# Substitutions in a minibinder against a cyanobacterial XRE-family regulator

A phenylalanine on a helix near the C-terminus marks the hydrophobic side of this binding site, whose other side is rich in arginine and lysine. The target is an XRE-family transcriptional regulator from Cyanophyceae. All structures and binding outcomes here are computed predictions rather than measurements.

Target: MLCSTTSILTSVDGFVKLSVEILFKVSYNRDQEDNAVDETQTFGKLIRQARKDRGYSQRELAGLLGVDFTYLSKLENDRADYAPKEEVIRGLARNLGIDEEELIFLAGRIPHHYENFLKQNNREITALFRRLQENPNFAKQVFDAASGKDQ

Starting 91-residue binder: QFPPSMPRSMRNIMRAIENFLSRILNGEPEKDEPEIDTEVSVDDVDDDPEDGEAYLAEIERRAEASGSPAAIAKAARVRAKYEERMRRRAQ

The two are predicted to dock like this:
Amino acid sequence: MLCSTTSILTSVDGFVKLSVEILFKVSYNRDQEDNAVDETQTFGKLIRQARKDRGYSQRELAGLLGVDFTYLSKLENDRADYAPKEEVIRGLARNLGIDEEELIFLAGRIPHHYENFLKQNNREITALFRRLQENPNFAKQVFDAASGKDQ
Amino acid sequence: QFPPSMPRSMRNIMRAIENFLSRILNGEPEKDEPEIDTEVSVDDVDDDPEDGEAYLAEIERRAEASGSPAAIAKAARVRAKYEERMRRRAQ
């Protein structure tokens, strides 16, 4: 926590680095989408397929998570009235072999450790997103930088 | 609005961030998880027959325990819709 706070507070480089780390998760998923070709990949579809791949019934998985299994069934069908707590999402990720932060973002939440950075830099983040949307060449440059070239 | 060519994962992350910032600016609290979800629909039932039957049996058990004729009737309607859905998919 202190190292992340110091990085965020000490420099423009810290802001760019954390913003790039967020966008790196986007670029990483793009590079790994060979197994996720369905443009409708949702939180529910992902956890349902991963659960079936691991051989869990809905009741068994819900028991491991400490949640009502009818709520889990709603989650898997993208019909839950409320998003699960971060702790439940992390439990899902661990039991199903999914990246924890990927699953949190897919659920429509923000990993807790990003919250202060986003609050403190909300105007800059909003401006960055607008520029990414309006300028495809800039967006490509940012995504290329975030994904690295270690291949 | 996001460019049409933006990768799906990036759209998901950016949407989550926009939602978070909007919630903070509006001062909205995080919603609490209820202990038991009482709203039921056939769209909540998994297509896997074992999981689907377990769901149906549980909502029927809860409806019977409640003593509510409306809850019992609703659980029966959900099962009927599920069985029709599965029949259509088998064709």
């Amino acid at each position: 926590m202190l190292c992340s706070t110091t990085s965020i507070l000490t420099s423009v480089d810290g802001f760019v680095k954390l913003s790039v780390e967020i966008l790196f998760k986007v670029s990483y998923n793009r590079d790994q989408e060979d197994n996720a070709v369905d443009e409708t990949q949702t939180f529910g579809k992902l956890i349902r397929q991963a659960r079936k791949d691991r051989g869990y019934s809905q009741r068994e998985l819900a028991g491991l998570l400490g949640v009502d299994f009818t709520y889990l069934s709603k989650l898997e069908n993208d019909r839950a009235d409320y998003a699960p707590k971060e702790e439940v999402i992390r439990g899902l990720a661990r039991n199903l072999g999914i990246d924890e932060e990927e699953l949190i973002f897919l659920a429509g939440r923000i990993p807790h450790h990003y919250e202060n950075f986003l609050k403190q830099n909300n105007r800059e983040i909003t401006a960055l997103f607008r520029r990414l949307q309006e300028n495809p060449n800039f967006a490509k440059q940012v995504f290329d930088a975030a994904s690295g070239k270690d291949q | 609005q996001f460019p049409p060519s933006m990768p799906r994962s990036m759209r998901n992350i950016m949407r989550a961030i926009e939602n978070f910032l909007s919630r903070i600016l509006n001062g909205e609290p995080e919603k609490d998880e209820p202990e038991i979800d009482t709203e039921v629909s056939v769209d909540d039932v998994d297509d896997d027959p074992e999981d689907g039957e377990a769901y149906l049996a549980e909502i029927e058990r809860r409806a019977e325990a409640s003593g509510s004729p409306a809850a019992i009737a609703k659980a029966a309607r959900v099962r009927a819709k599920y069985e029709e859905r599965m029949r259509r998919r088998a064709q």

The binder's first helix lies against that phenylalanine, target Phe129, and target Phe105, Ile110 and Leu118. A long acidic loop and a second helix cover the basic side. Each trial alters the parent, the best binder so far, and its substitutions are carried forward only if the modelled interface improves.

## The helices and their connecting loop

Trial 1 combines p.Ser9Pro, p.Glu18Gln and p.Val45Ile, and the modelled interface improves. Proline gives up serine's hydrogen bond to the backbone of target Val26. Binder residue 18 still rests on target Phe129, and residue 45 still grazes target Ser73 and Asn77. Binder Asp46 no longer lies near target Glu76, which may ease repulsion, but no substitution can be credited alone. All three are kept.

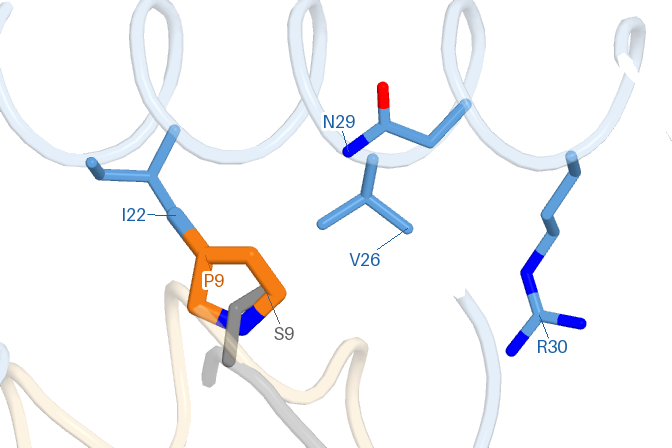
Binder p.Ser9Pro near target Val26 and Asn29, with the old side chain gray, the new one orange and target residues blue. Here and below, any dashes link polar atoms that lie close in one sampled model; the text goes by what most predictions agree on, which may be fewer bonds.

With p.Pro4Gln and p.Asp46Tyr in trial 2, the modelled interface deteriorates sharply. Binder residue 4 has no stable partner either way. Tyrosine lies against target Arg48 and Asn77, without aspartate's salt bridges to target Arg48 and Lys52. A bulky ring may suit this polar patch poorly.

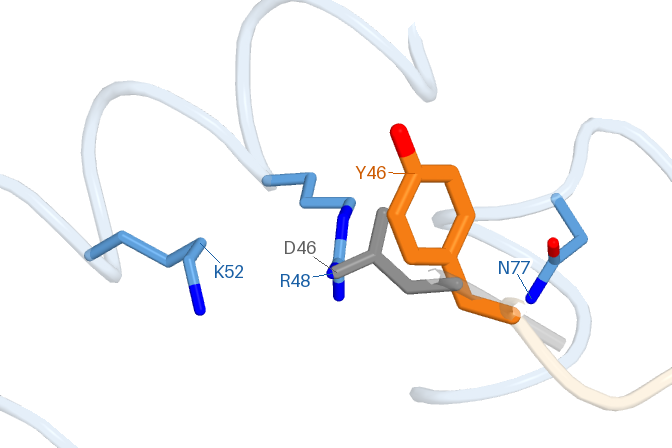
Binder p.Asp46Tyr with target Arg48, Lys52 and Asn77.

Trial 3 introduces p.Glu35Asp and p.Glu58Leu; the modelled interface deteriorates. The shorter aspartate loses a faint contact with target Tyr82, while leucine keeps target Phe69 but not Thr70. Binder Asp46 again approaches the like charge of target Glu76, a possible further cost.

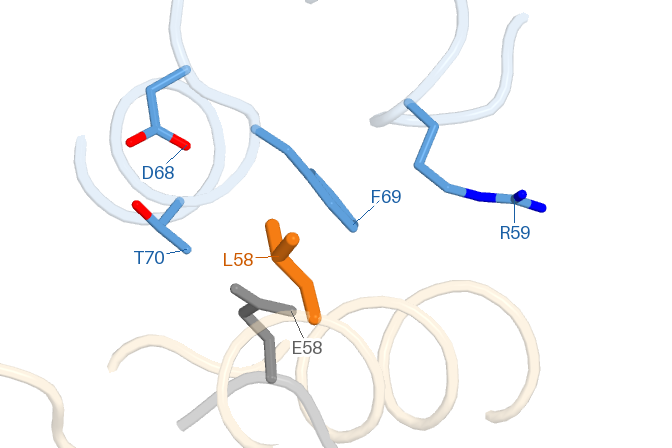
Binder p.Glu58Leu with target Arg59, Asp68, Phe69 and Thr70.

In trial 4, p.Lys31Asp and p.Asp32His leave the modelled interface essentially unchanged. Neither position had a lasting contact before. Aspartate now brushes target Arg109 and histidine leans on target Tyr82, with no evident net benefit.

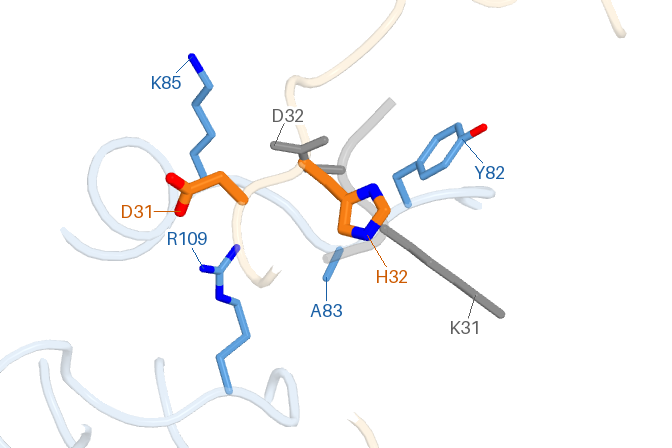
Binder p.Lys31Asp and p.Asp32His with target Tyr82, Lys85 and Arg109.

Trial 5 pairs p.Lys31Arg with p.Asp46Ser, and the modelled interface improves. Arginine reaches target Tyr82, whose ring may suit its flat guanidinium group. Serine gives up the salt bridges to target Arg48 and Lys52 and only skims the surface, so those bridges appear dispensable. Both substitutions enter the parent, their separate contributions unresolved.

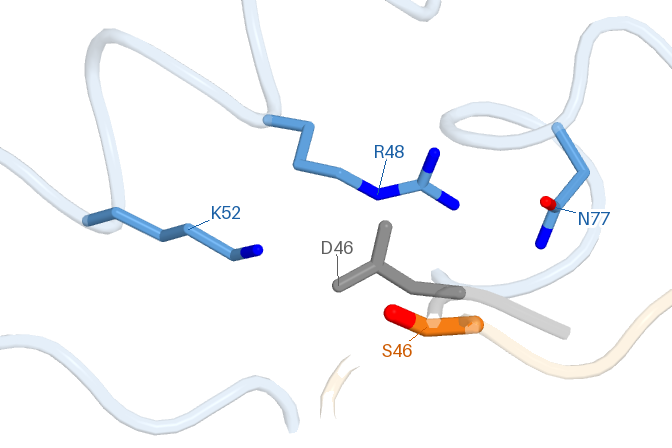
Binder p.Asp46Ser with target Arg48, Lys52 and Asn77.

After p.Gln1Glu and p.Gln18Lys in trial 6, the modelled interface is about the same. Glutamate turns a glancing contact with target Gln133 into hydrogen bonding. Lysine rests on target Phe129 as glutamine and glutamate did, suggesting that this contact depends little on charge.

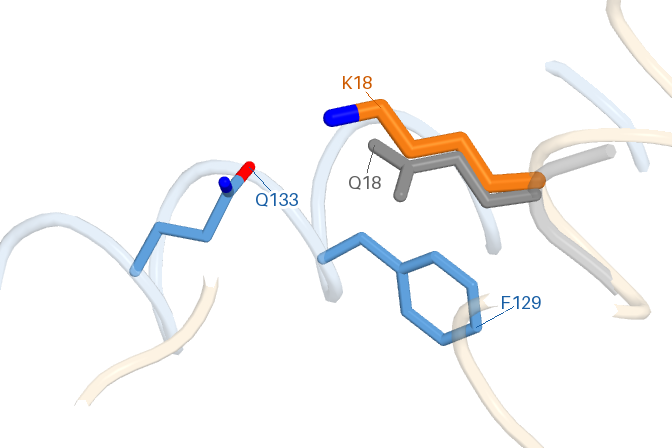
Binder p.Gln18Lys with target Phe129 and Gln133.

Trial 7 brings together p.Arg8Asp, p.Glu33Thr and p.Tyr55Ser, and the modelled interface deteriorates greatly. Binder residue 8 loses target Glu39. Threonine exchanges contact with target Lys85 for hydrogen bonds to the backbone of target Tyr82 and Ala83. Serine bonds to target Gln58 but does not cover target Thr70 and Ser73 as tyrosine did. The lost packing plausibly outweighs the new bonds.

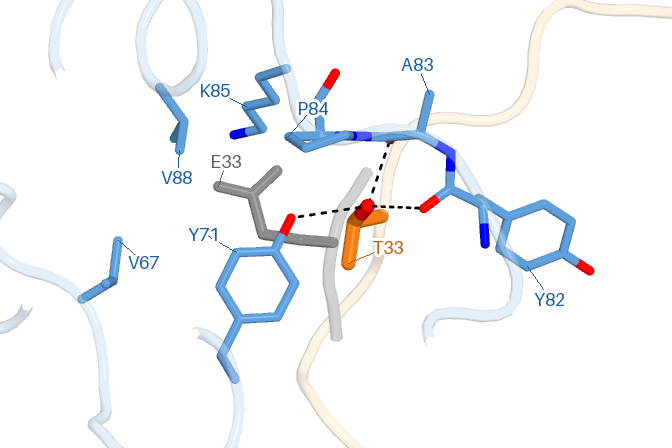
Binder p.Glu33Thr with target Tyr71, Tyr82, Ala83 and Lys85.

## The hydrophobic face and the basic patch

In trial 8, p.Arg8Ile and p.Phe20Tyr make little difference to the modelled interface. Isoleucine keeps target Glu39 and adds Asp38. Tyrosine retains phenylalanine's contacts with target Ile110, Glu115, Leu118 and Lys119, suggesting that either ring serves.

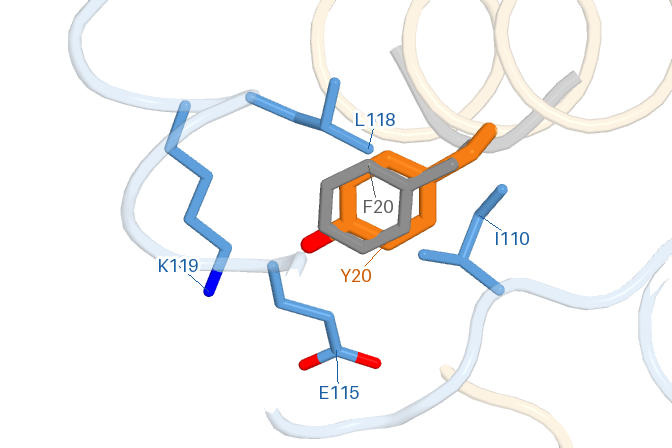
Binder p.Phe20Tyr with target Ile110, Glu115, Leu118 and Lys119.

Trial 9 makes p.Asn12Met and p.Asp48Gln; the modelled interface deteriorates markedly. Methionine adds target Phe105 to the existing Leu106 contact, while glutamine replaces the salt bridge to target Lys52 with a hydrogen bond. Losing that charge pair is a plausible cause, although methionine may contribute.

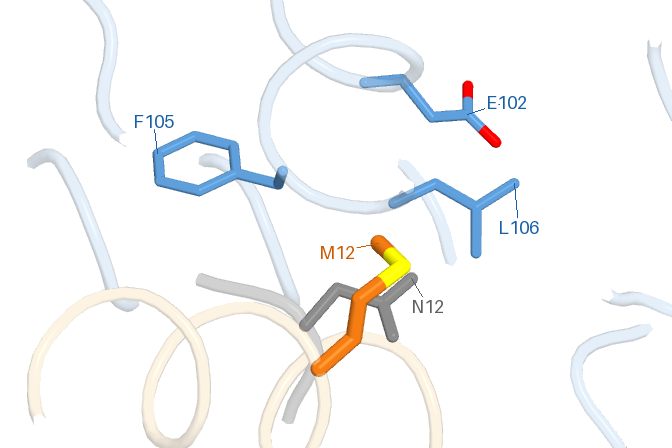
Binder p.Asn12Met with target Glu102, Phe105 and Leu106.

With p.Pro4Glu, p.Met10Ser and p.Asp51Leu in trial 10, the modelled interface deteriorates severely. Binder residue 4 remains unengaged, and serine loses methionine's hydrophobic contact with target Phe143. Leucine stays against target Gln58 but cannot form aspartate's salt bridge to target Arg51. Either loss could account for the result.

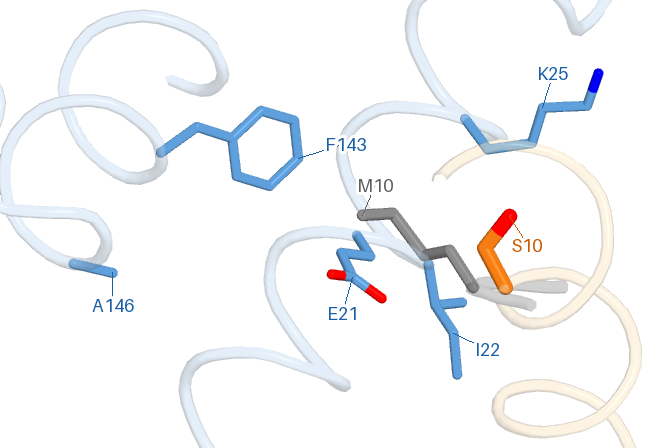
Binder p.Met10Ser with target Ile22, Lys25 and Phe143.

Trial 11 combines p.Phe20Ile, p.Leu21Val and p.Ile45Phe, and the modelled interface deteriorates sharply. Of the former ring's partners, binder Ile20 keeps only target Ile110. Valine trades target Leu118 and Asn122 for Phe15 and Phe129, while binder residue 45 stays marginal. The binder also shifts on the target, perhaps because smaller, β-branched side chains fill the helix face poorly.

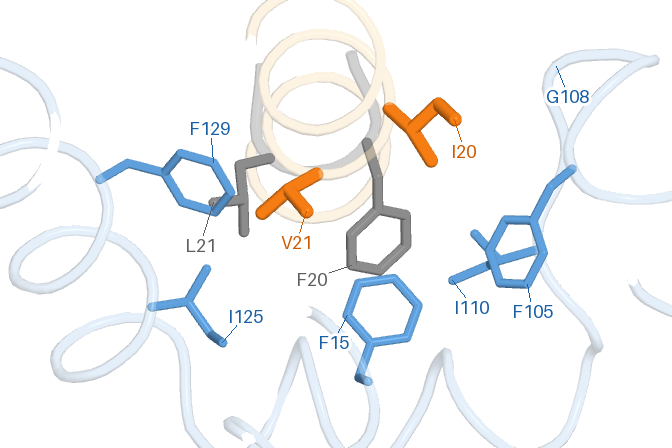
Binder p.Phe20Ile and p.Leu21Val with target Phe15, Ile110, Ile125 and Phe129, the old binder superimposed on the new pose.

Under p.Met14Phe and p.Asp48Trp in trial 12, the modelled interface deteriorates greatly. Phenylalanine keeps target Leu23, Phe129 and Leu132 and adds Phe143, but tryptophan loses target Lys52 and the binder settles differently. As in trial 9, added helix packing accompanies loss of binder Asp48, which implicates its salt bridge without isolating it.

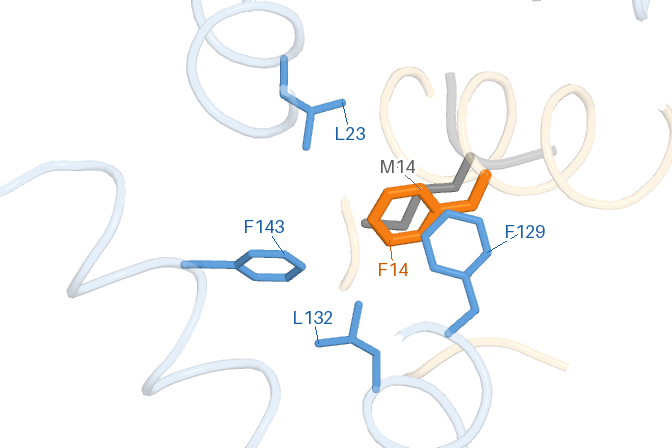
Binder p.Met14Phe with target Leu23, Phe129, Leu132 and Phe143.

Trial 13 introduces p.Phe20Leu and p.Asp32Phe, and the modelled interface deteriorates. Leucine, like isoleucine, reaches only target Ile110, consistent with a preference for an aromatic ring. Binder residue 32 also loses its salt bridge to target Lys85 and its backbone hydrogen bond to target Tyr82, so the cost may be shared.

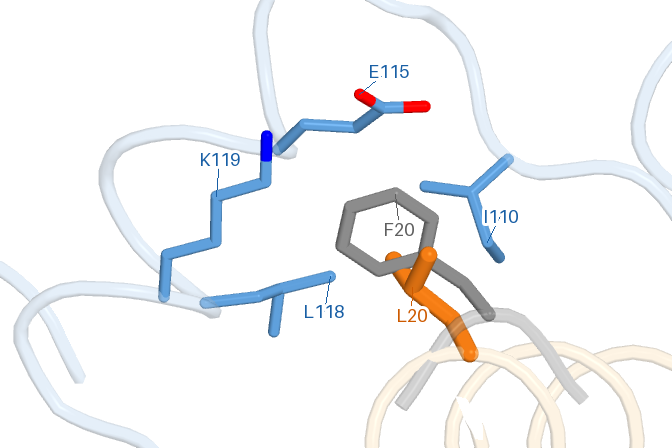
Binder p.Phe20Leu with target Ile110, Glu115, Leu118 and Lys119.

## The long loop and the N-terminal segment

In trial 14, p.Ser46Arg accompanies p.Arg61Gln, and the modelled interface deteriorates. Where serine made only light contact, arginine bonds to the backbone of target Glu76 but brings positive charge beside target Arg48. Glutamine removes a similar pairing with target Arg59, apparently without offsetting the new bulk and repulsion.

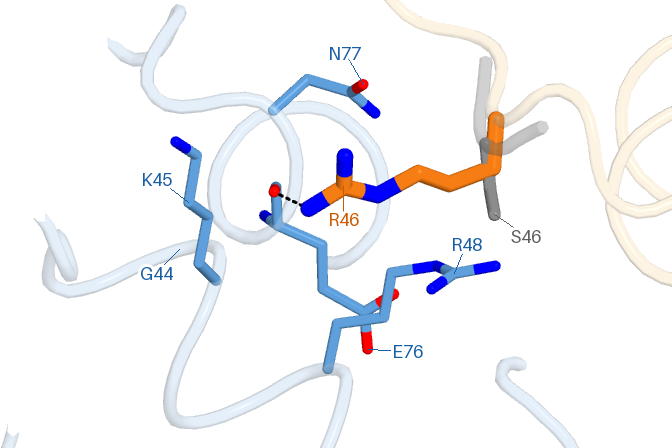
Binder p.Ser46Arg with target Arg48, Glu76 and Asn77.

Trial 15 pairs p.Pro7Phe with p.Ile59Ser; the modelled interface deteriorates. Phenylalanine reaches target Phe143, which proline did not, and serine loses a slight contact with target Thr70. Binder Leu21 also parts from target Ile125. These contacts do not clearly explain the result.

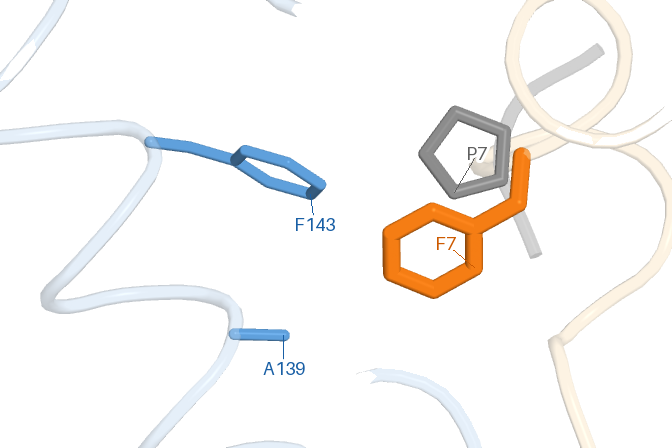
Binder p.Pro7Phe with target Ala139 and Phe143, the old binder superimposed on the new pose.

Trial 16 restores starting residues through p.Arg31Lys, p.Ile45Val and p.Ser46Asp, and the modelled interface deteriorates markedly. Binder residues 31 and 45 keep their contacts. Aspartate forms salt bridges with target Arg48, Arg51 and Lys52 but sits near target Glu76, and binder Asp48 loses target Lys52. Repulsion and competition among the acids may outweigh the added bridges.

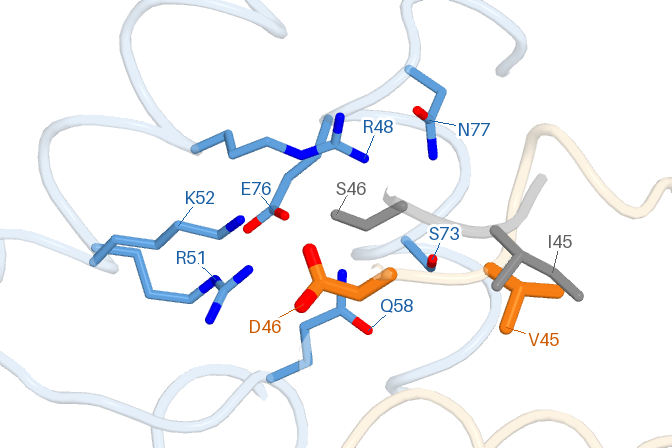
Binder p.Ile45Val and p.Ser46Asp with target Arg48, Arg51, Lys52, Glu76 and Asn77.

With p.Arg8Leu and p.Asp37Pro in trial 17, the modelled interface improves. Leucine drops arginine's contact with target Glu39, and proline exchanges a salt bridge to target Lys74 for packing against target Tyr71. Binder Glu33 now pairs with that lysine, and binder Asp32 with target Arg109. Proline may favor this loop arrangement, though its effect is not isolated. Both substitutions are kept.

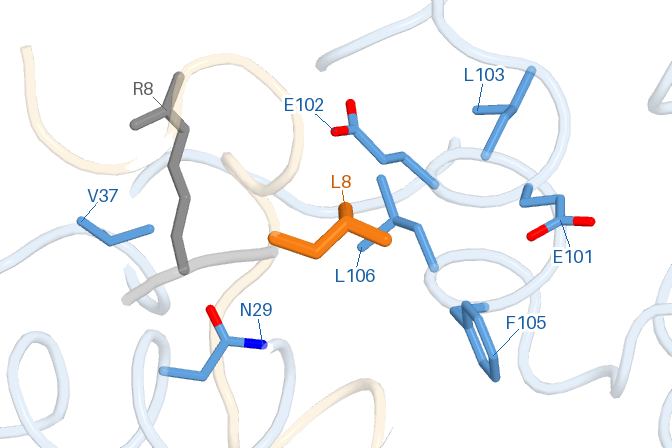
Binder p.Arg8Leu with target Asn29, Val37, Glu102 and Leu106.

## The interface as a whole

The best design comes from trial 17 and carries p.Arg8Leu, p.Ser9Pro, p.Glu18Gln, p.Lys31Arg, p.Asp37Pro, p.Val45Ile and p.Asp46Ser. Its interface is confidently predicted and greatly improved over the start.

Final binder: QFPPSMPLPMRNIMRAIQNFLSRILNGEPERDEPEIPTEVSVDDISDDPEDGEAYLAEIERRAEASGSPAAIAKAARVRAKYEERMRRRAQ

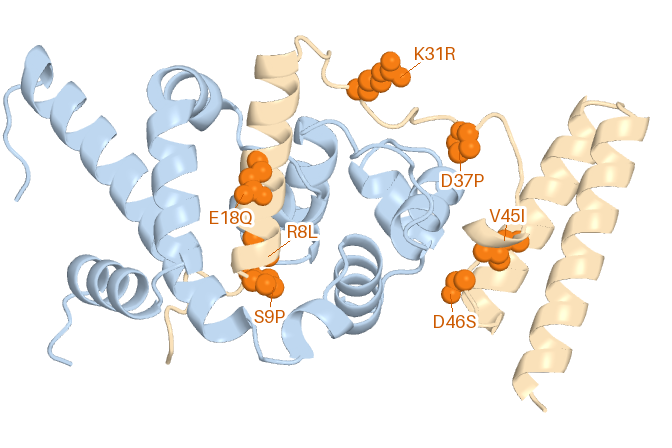
The final complex, with the target pale blue, the binder pale orange and side chains that differ from the start as orange spheres.

The predictions favor a hydrophobic helix face, with binder Met10, Ile13, Met14, Ile17 and Leu21 covering target Val26, Phe105, Ile110, Leu118 and Phe129. Binder position 20 appears to need phenylalanine or tyrosine to span target Ile110 to Lys119.

On the basic side, they favor acids at binder positions 48 and 51, facing target Lys52 and Arg51, and a ring at 55 over target Thr70 and Ser73. The favored loop places binder Arg31 on target Tyr82 and binder Pro37 on target Tyr71, with acids at binder 32, 33, 43 and 44 and a small neutral residue at 46.

Because substitutions always come in groups, these preferences remain inferences. The predictions argue against aliphatic residues at binder position 20, bulk or charge at 46, and giving up the acids at 48 and 51, even when contacts are gained elsewhere.